Substitutions in a minibinder against a bacterial tRNA-specific adenosine deaminase

Target sequence: MATPKDYGFMQRALELAEIAAERGEVPVGAVVVQNGEIIGEGSNRPIGNCDPSAHAEIVALRRAADHAGNYRLPDATLYVTIEPCTMCFGAMIHARISRLVYGATEPRAGVVESQLQLGQAGFFNHRIAVEGGVMAEEGGDLVRDFFQRKR

Starting 65-residue binder: NKGIKMVNKMQDIAKAIAMIKIKKIHEMYKNGIITRKEMRDKNRELIAKYIELDDELEAMKEALQ

The two are predicted to dock like this:
């Protein structure tokens, strides 16, 4: 069950998503939290970085790992405004995070509840607790508004 | 320990109250009554007060061990 602290961290991720939108990027934001503190923040940036892997989750994980001095982030929670894709979920497994909290579903590319259910997969050597729907309407609104402006 | 159980109940109540208020603020945003910025500001204040209370209750439990 999501807690008030989860909403606070998701609210920060939503602010980072707005920053992505201001830069012409699809508005996705992410934060990594360990011991109650944000240790990495990310905005979606594949266009600006010329990097197909520069999703908000990947940027946040890289910054968190650098901050911690370790690519493994035990007991960390990743918050992301939109359901993660295969690449980002795999990165979370490699980072050994304990919990994933996401907002809106991503029907085309989401792999937690939409296209696949990777949080329940038995073949990973690590398990991530997953929870969606936290500030989902706000996250979905940002993405819909972004694409409406471009169309 | 009865003291620890009482503080756990207080933490549960504080969490429930905070979540009710967050839900009400979310409904105001969803229904167009407040802007996203206004919702953000209201949530920030509410969550900060909840965190302060929860930290005090957690310290109480540690003192009761």
């Amino acid at each position: 069950m999501a807690t008030p602290k989860d909403y606070g961290f998701m609210q920060r991720a939503l602010e980072l998503a707005e920053i992505a939108a201001e830069r012409g990027e699809v508005p996705v934001g992410a934060v990594v939290v360990q011991n109650g503190e944000i240790i990495g923040e990310g905005s979606n940036r594949p266009i600006g970085n010329c990097d197909p892997s520069a999703h908000a989750e990947i940027v946040a994980l890289r910054r968190a790992a650098d901050h911690a001095g370790n690519y493994r982030l035990p007991d960390a929670t990743l918050y992301v405004t939109i359901e993660p894709c295969t690449m980002c979920f795999g990165a979370m497994i490699h980072a050994r995070i304990s919990r994933l909290v996401y907002g809106a579903t991503e029907p085309r590319a989401g792999v937690v509840e939409s296209q696949l259910q990777l949080g329940q997969a038995g073949f990973f050597n690590h398990r991530i607790a997953v929870e969606g729907g936290v500030m989902a309407e706000e996250g979905g609104d940002l993405v819909r508004d972004f694409f409406q402006r471009k169309r | 320990n009865k003291g620890i159980k009482m503080v756990n109940k207080m933490q549960d109540i504080a969490k429930a109250i905070a979540m009710i208020k967050i839900k009400k603020i979310h409904e105001m945003y969803k229904n167009g009554i407040i802007t996203r910025k206004e919702m953000r500001d209201k949530n920030r204040e509410l969550i900060a007060k909840y965190i302060e209370l929860d930290d005090e209750l957690e310290a109480m439990k540690e003192a009761l061990q």

The site on the deaminase spans an N-terminal helix running from P4 past Y7 to E18, an acidic helix carrying E137, E138 and D141, and the nearby loop residue M135. The binder meets it with two helices. All structures and binding effects here are computed, not measured, and may be mistaken.

The first step, I22V, is predicted to weaken binding greatly. In the binder's first helix, I22 rests against target P4 and Y7. Valine, one carbon shorter, keeps Y7 but loses P4, and binder R40 also loses its packing on target E15. Isoleucine's reach to the proline probably matters, so it stays.

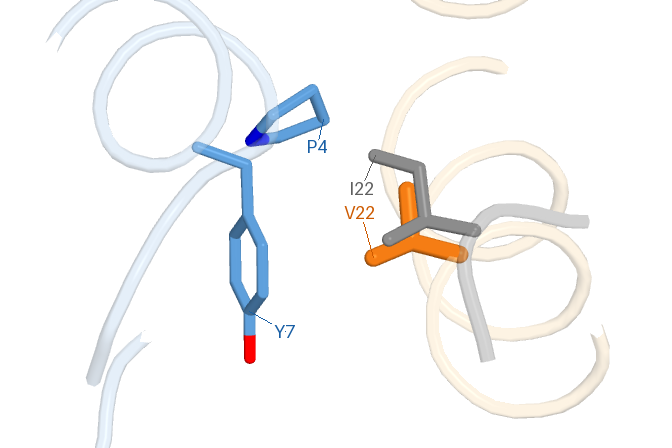
I22V beside target P4 and Y7, with the old side chain gray, the new one orange and target residues blue. Each close-up shows one of several predicted models, with close polar atoms joined by dashes; only those that persist from model to model count as bonds in the text.

Next is M39I, and the predicted consequence for complex formation is a gain. This second-helix methionine lies against target M135 and E138, whereas isoleucine only grazes E138. The contacts don't explain the improvement, though a less flexible side chain may cost less to hold in place. M39I is carried forward.

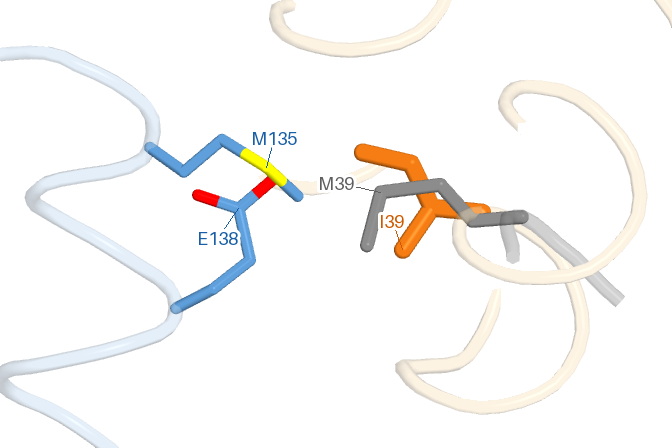
M39I with target M135 and E138.

Compared with the best design so far, the N43T/I47V variant is predicted to bind tighter. Position 43 remains marginal, brushing target Y7 and Q11 instead of Q11 and M135. V47 keeps isoleucine's packing on target Y7 and G8 and adds P4. Binder H26 gains target Y7 and M135, while binder R36 loses a salt bridge to target E18. Smaller side chains may let the helices settle closer, though neither substitution can be credited alone. Both are kept.

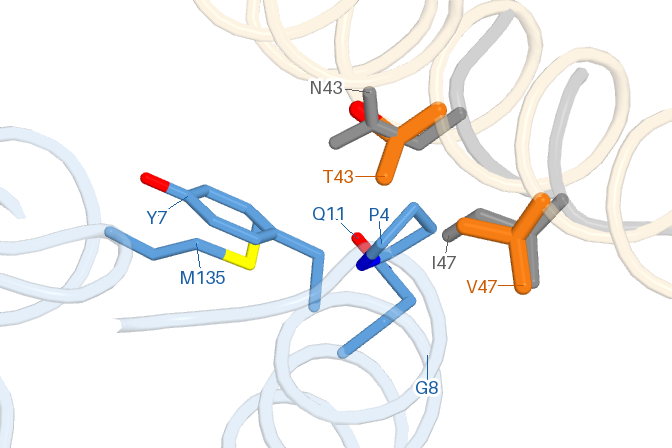
N43T/I47V with target P4, Y7, G8, Q11 and M135.

K15F/T43H is expected to weaken binding sharply. In the first helix, F15 adds target T3 to lysine's contact with P4, and H43 packs against target Y7 and M135. However, binder M19 loses target A2 and binder V47 loses P4. The rings may make their own contacts at their neighbors' expense. The pair is dropped.

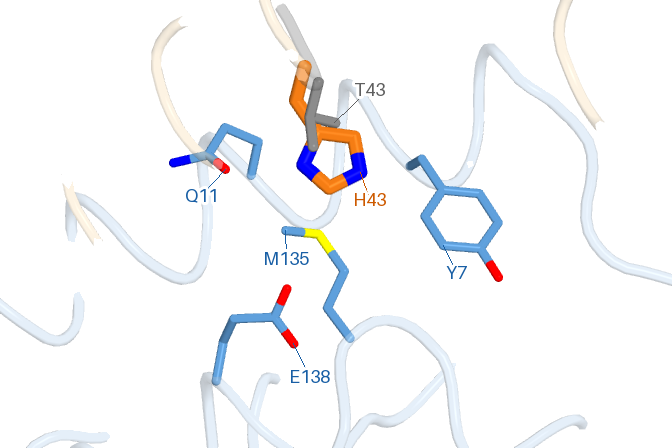
T43H with target Y7, Q11, M135 and E138.

With M19Q/H26R, the computed effect on complex formation is a large loss. M19, in the first helix, covers target A2, T3, P4 and Y7. Glutamine hydrogen bonds to the A2 backbone but packs only on P4. R26 replaces histidine's hydrogen bond to target E138 with salt bridges to E137 and E138. Those plausibly fail to repay the lost nonpolar cover, and neither substitution is kept.

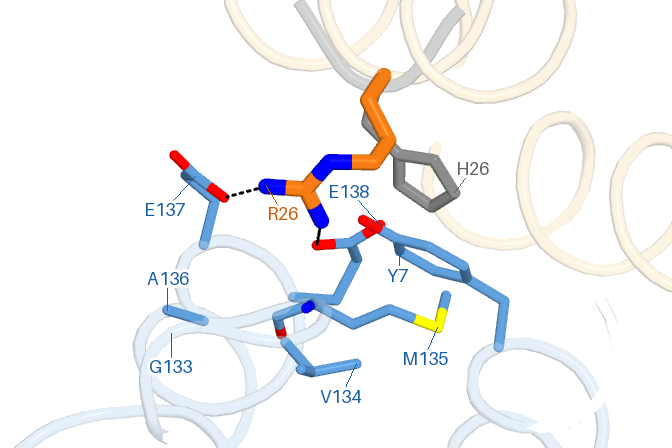
H26R with target Y7 and the stretch from G133 to E138.

Against the best design so far, the I51F variant is predicted to bind more weakly. Either side chain at this second-helix position lies against target K5, but with phenylalanine, binder V47 loses target P4. The ring may prop this end of the helix away from the target. I51 stays.

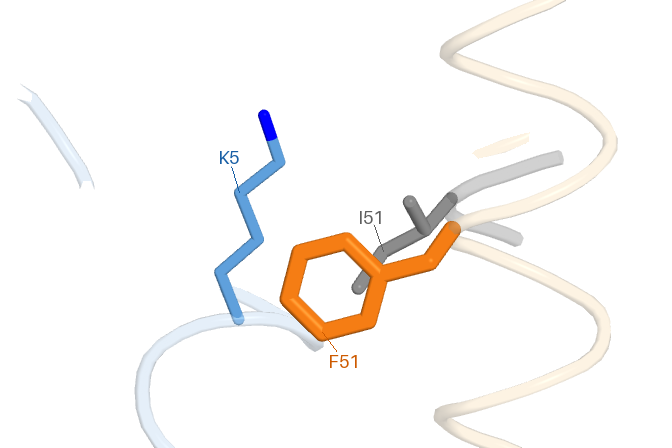
I51F with target K5.

M19Q/T43H is predicted to weaken binding substantially. Q19 again gains a backbone hydrogen bond to target A2 while giving up packing on A2, T3 and Y7. H43 reaches target M135, and binder V47 again loses P4. Both changes seem to erode the nonpolar fit around the target's N-terminus, and both are discarded.

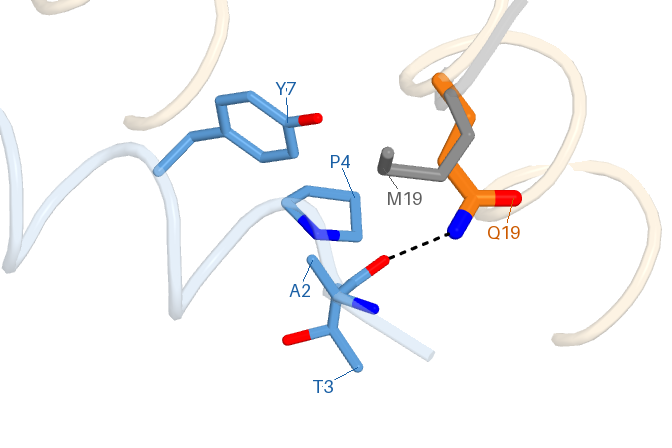
M19Q with target A2, T3, P4 and Y7.

For K30R/T43H, the modelled result is a loss in binding. In the first helix, R30 turns lysine's packing on target E137 into a salt bridge, while H43 lies on target Y7 and M135. Binder V47 has now lost P4 in every variant containing H43, which suggests crowding, although histidine is never tried alone. This pair is also dropped.

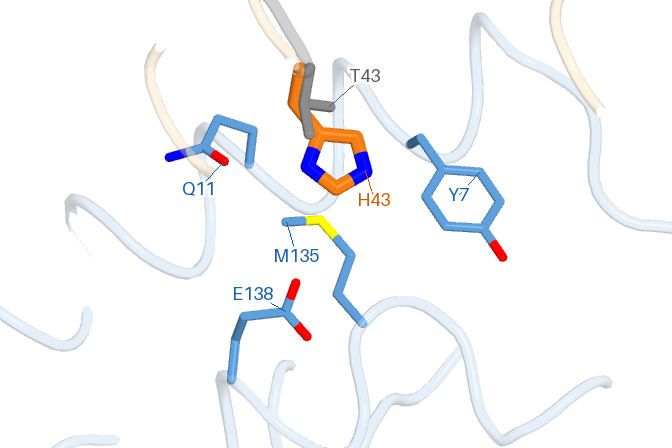
T43H with target Y7, Q11, M135 and E138.

The A18W/Y50I variant is expected to bind much more weakly than the best design so far. Binder A18 sits against target P4, and tryptophan there also reaches Y7. In the second helix, I50 keeps P4 but loses tyrosine's contact with target K5. Binder K15 comes off P4, and binder M19 off A2 and T3. Tryptophan may be too large for alanine's space, though the shorter residue 50 could contribute. Neither is retained.

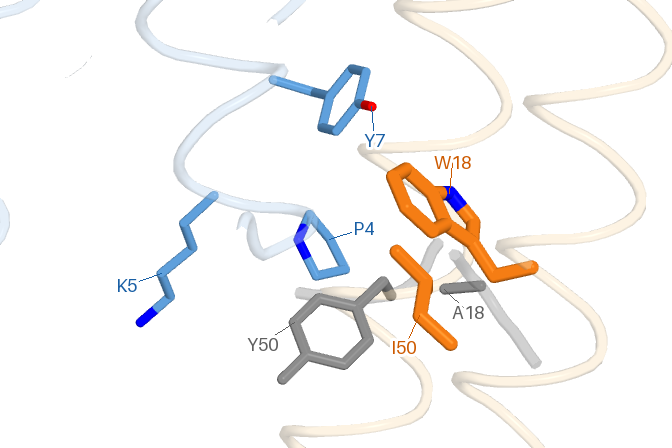
A18W/Y50I with target P4, K5 and Y7.

Y29R/Y50F leaves predicted binding essentially unchanged. Y29, in the first helix, packs on target E137 and E138 and hydrogen bonds to D141. Arginine instead forms salt bridges with E138 and D141, a reasonable exchange on an acidic surface. Binder R36 gains a bridge to D141, and binder H26 loses its bond to E138. F50 still covers target P4 and K5, so the hydroxyl looks dispensable. With no gain, both tyrosines stay.

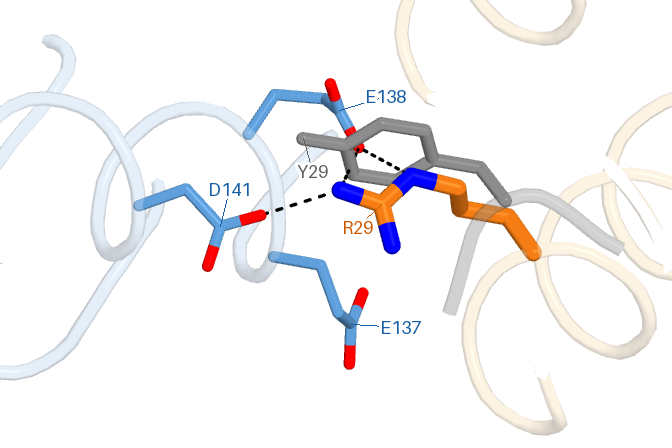
Y29R with target E137, E138 and D141.

The predicted consequence of K30R/R36I for the complex is a loss. R30 adds a salt bridge to target E137, but I36, in the second helix, exchanges arginine's bridge to target D145 for packing on E138. Binder M19 also loses target A2. A purely nonpolar side chain may suit these carboxylates poorly, though its effect isn't isolated. K30 and R36 remain.

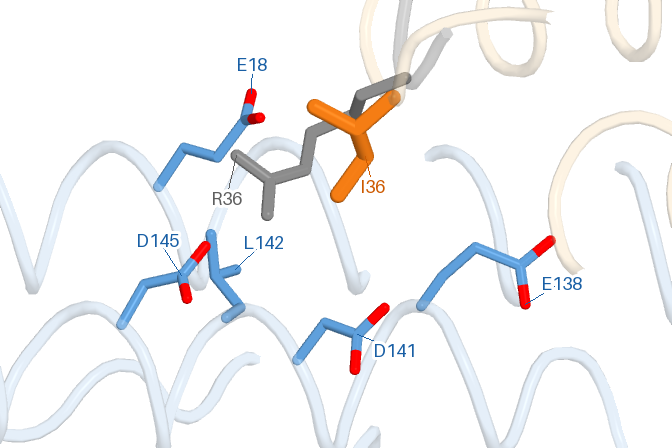
R36I with target E18, E138, D141, L142 and D145.

The H26D variant and the best design so far are predicted to bind about equally. Aspartate gives up target M135 and the hydrogen bond to E138, and only skims Y7. Meanwhile binder I39 picks up M135 and binder R36 picks up E138. That may compensate, even with a new negative charge near an acidic patch. H26 is retained.

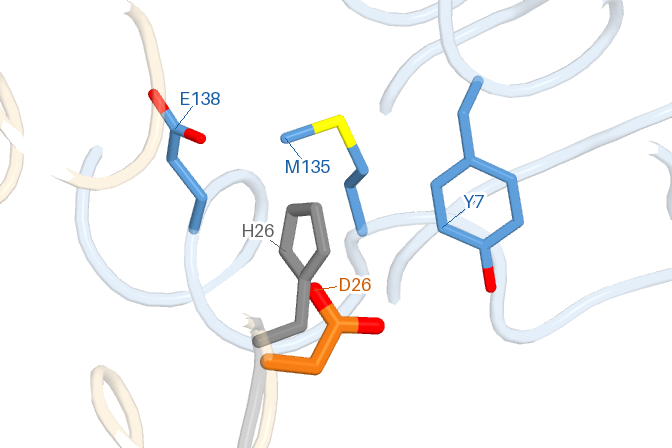
H26D with target Y7, M135 and E138.

I22V/D54Y is computed to weaken binding. V22 again loses target P4, and Y54 replaces the second helix's salt bridge to target K5 with a glancing contact. The drop is milder than for I22V alone, which the contacts don't explain, so it can't be taken as evidence that the bridge is essential. The pair is set aside.

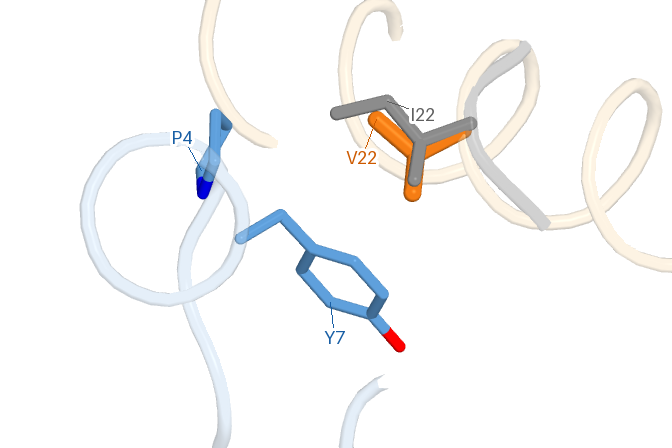
I22V with target P4 and Y7.

For H26Y/R40W, the predicted outcome is a large loss in binding. Y26 lies on target M135, E137 and E138 but loses Y7 and the hydrogen bond. In the second helix, W40 spreads over target Q11, L14, E15 and E18 and hydrogen bonds to E138, giving up arginine's salt bridge to E18. Covering carboxylates with rings while removing a positive charge is probably costly, despite the broader contact. Neither is kept.

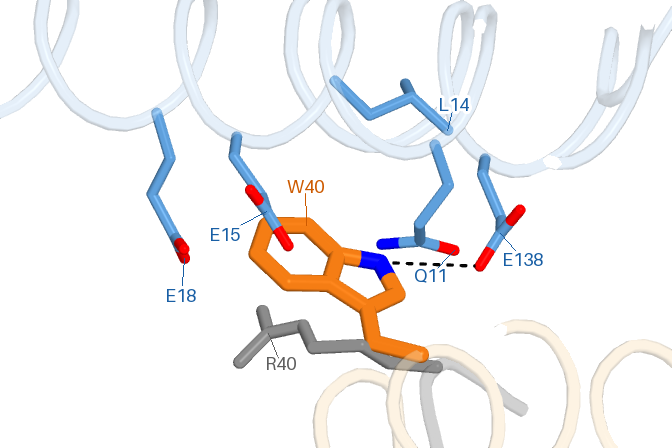
R40W with target Q11, L14, E15, E18 and E138.

Relative to the best design so far, M19A/I39R is predicted to bind far more weakly. Alanine retains only a faint touch on target Y7, and R39 trades packing on target E138 for a salt bridge to E18. The binder shifts: its K15, A18 and I22 all leave target P4, while its H26 and K30 engage D141. Losing methionine's anchorage, gaining a new charge pair, or both could drive the move. The variant is dropped.

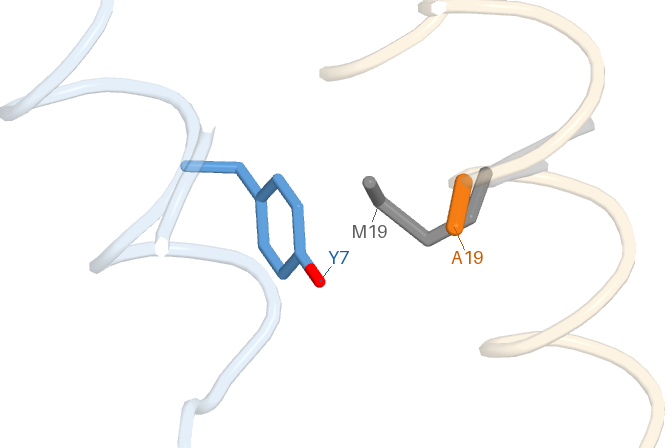
M19A with target Y7, the old binder laid onto the new pose.

R44Y/Y50F is expected to leave binding about the same. In the second helix, Y44 replaces a salt bridge to target E15 with a hydrogen bond and packs on Q11 and E15. F50 keeps target P4, though this time not K5. A hydrogen bond plus packing apparently can stand in for the charge pair. The best design so far is unchanged.

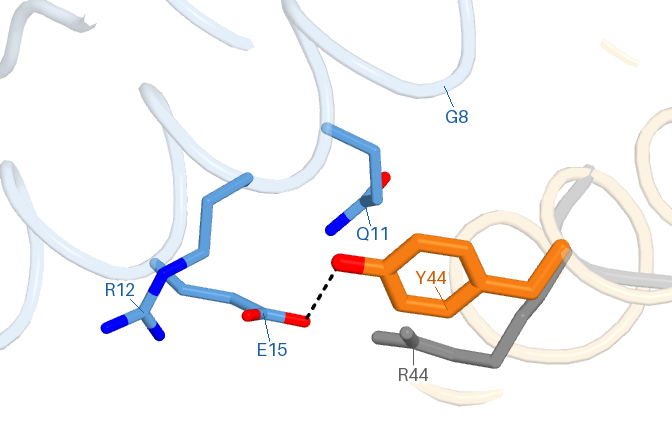
R44Y with target G8, Q11, R12 and E15.

Y29S/K30R comes out as a large predicted loss for the complex. Serine makes no stable target contact where tyrosine engaged target E137, E138 and D141. R30 hardly reaches E137, and binder H26 loses its bond to E138. Given that arginine was tolerated at 29, length seems important there, although K30R may share the blame. Both are discarded.

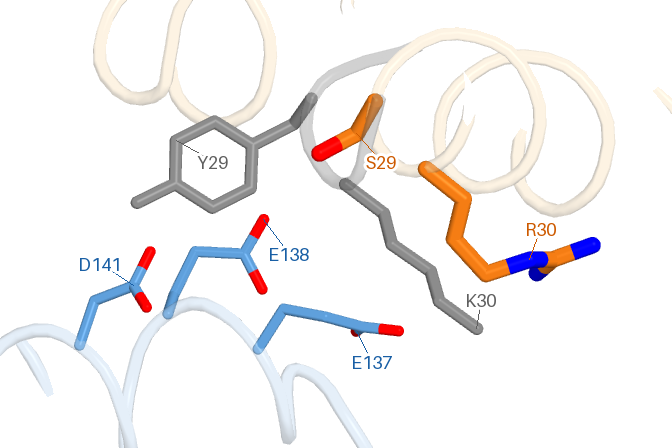
Y29S/K30R with target E137, E138 and D141.

Set beside the best design so far, R36Y has about the same predicted affinity. Tyrosine gives up the salt bridge to target D145 but hydrogen bonds to target E18 and packs on E18, E138 and L142. Unlike isoleucine, it still offers a polar group to a carboxylate, which may explain the tolerance. R36 stays.

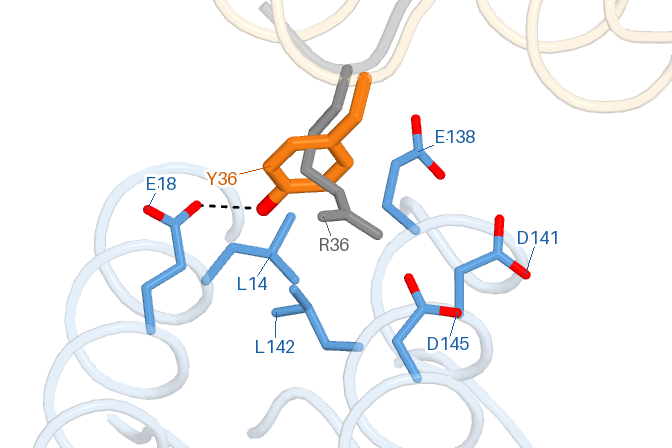
R36Y with target L14, E18, E138, D141, L142 and D145.

H26I leaves modelled binding much as it is. Isoleucine keeps target Y7 but loses M135 and the hydrogen bond to E138. Together with H26D, this suggests that histidine's contacts contribute little or are easily made up. The substitution is not adopted.

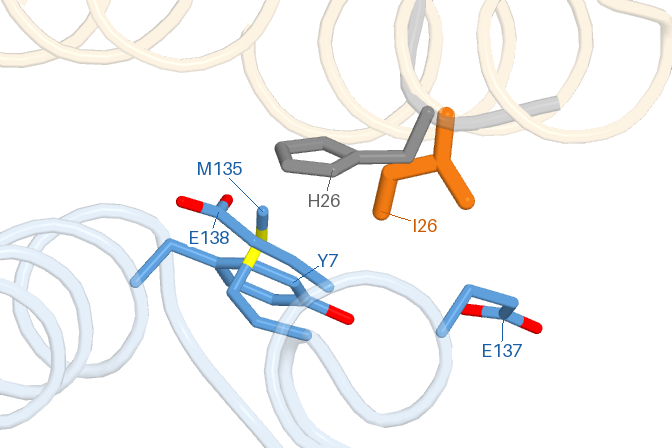
H26I with target Y7, M135, E137 and E138.

The best design overall is M39I/N43T/I47V, predicted to bind far better than the start, with a confidently modelled interface.

Final sequence: NKGIKMVNKMQDIAKAIAMIKIKKIHEMYKNGIITRKEIRDKTRELVAKYIELDDELEAMKEALQ

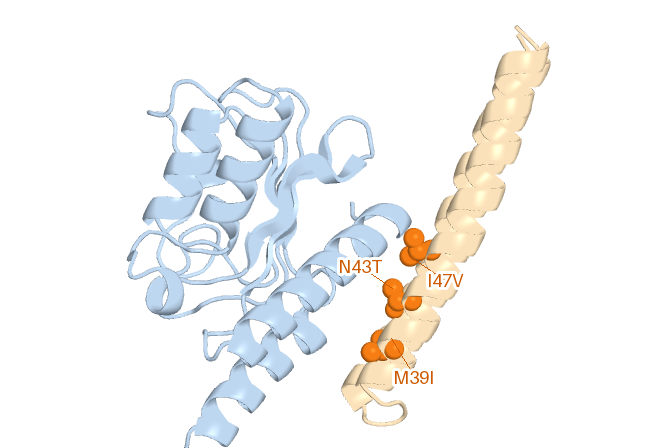
The final complex, with the target pale blue, the binder pale orange and side chains that differ from the start as orange spheres.

The predictions favor a close nonpolar fit around target P4 and Y7, supplied by binder A18, M19, I22 and V47. The evidence is most direct for isoleucine over valine at 22, while every variant replacing M19 also fares much worse, always with a second substitution present. Along the second helix they favor compact, beta-branched side chains: isoleucine at 39, the T43/V47 pair, and isoleucine over phenylalanine at 51.

Toward the target's acidic residues, the predictions favor long side chains able to donate a hydrogen bond. Tyrosine or arginine appears acceptable at binder 29, 36 and 44, and R40 is best kept opposite target E18. Binder 26 tolerates aspartate or isoleucine, and 50 appears content with either tyrosine or phenylalanine. The changes to avoid, mostly judged from paired substitutions, are shortening binder 19, 22 or 29, putting rings at 15, 18, 40, 43 or 51, and adding salt bridges at the expense of packing around target P4.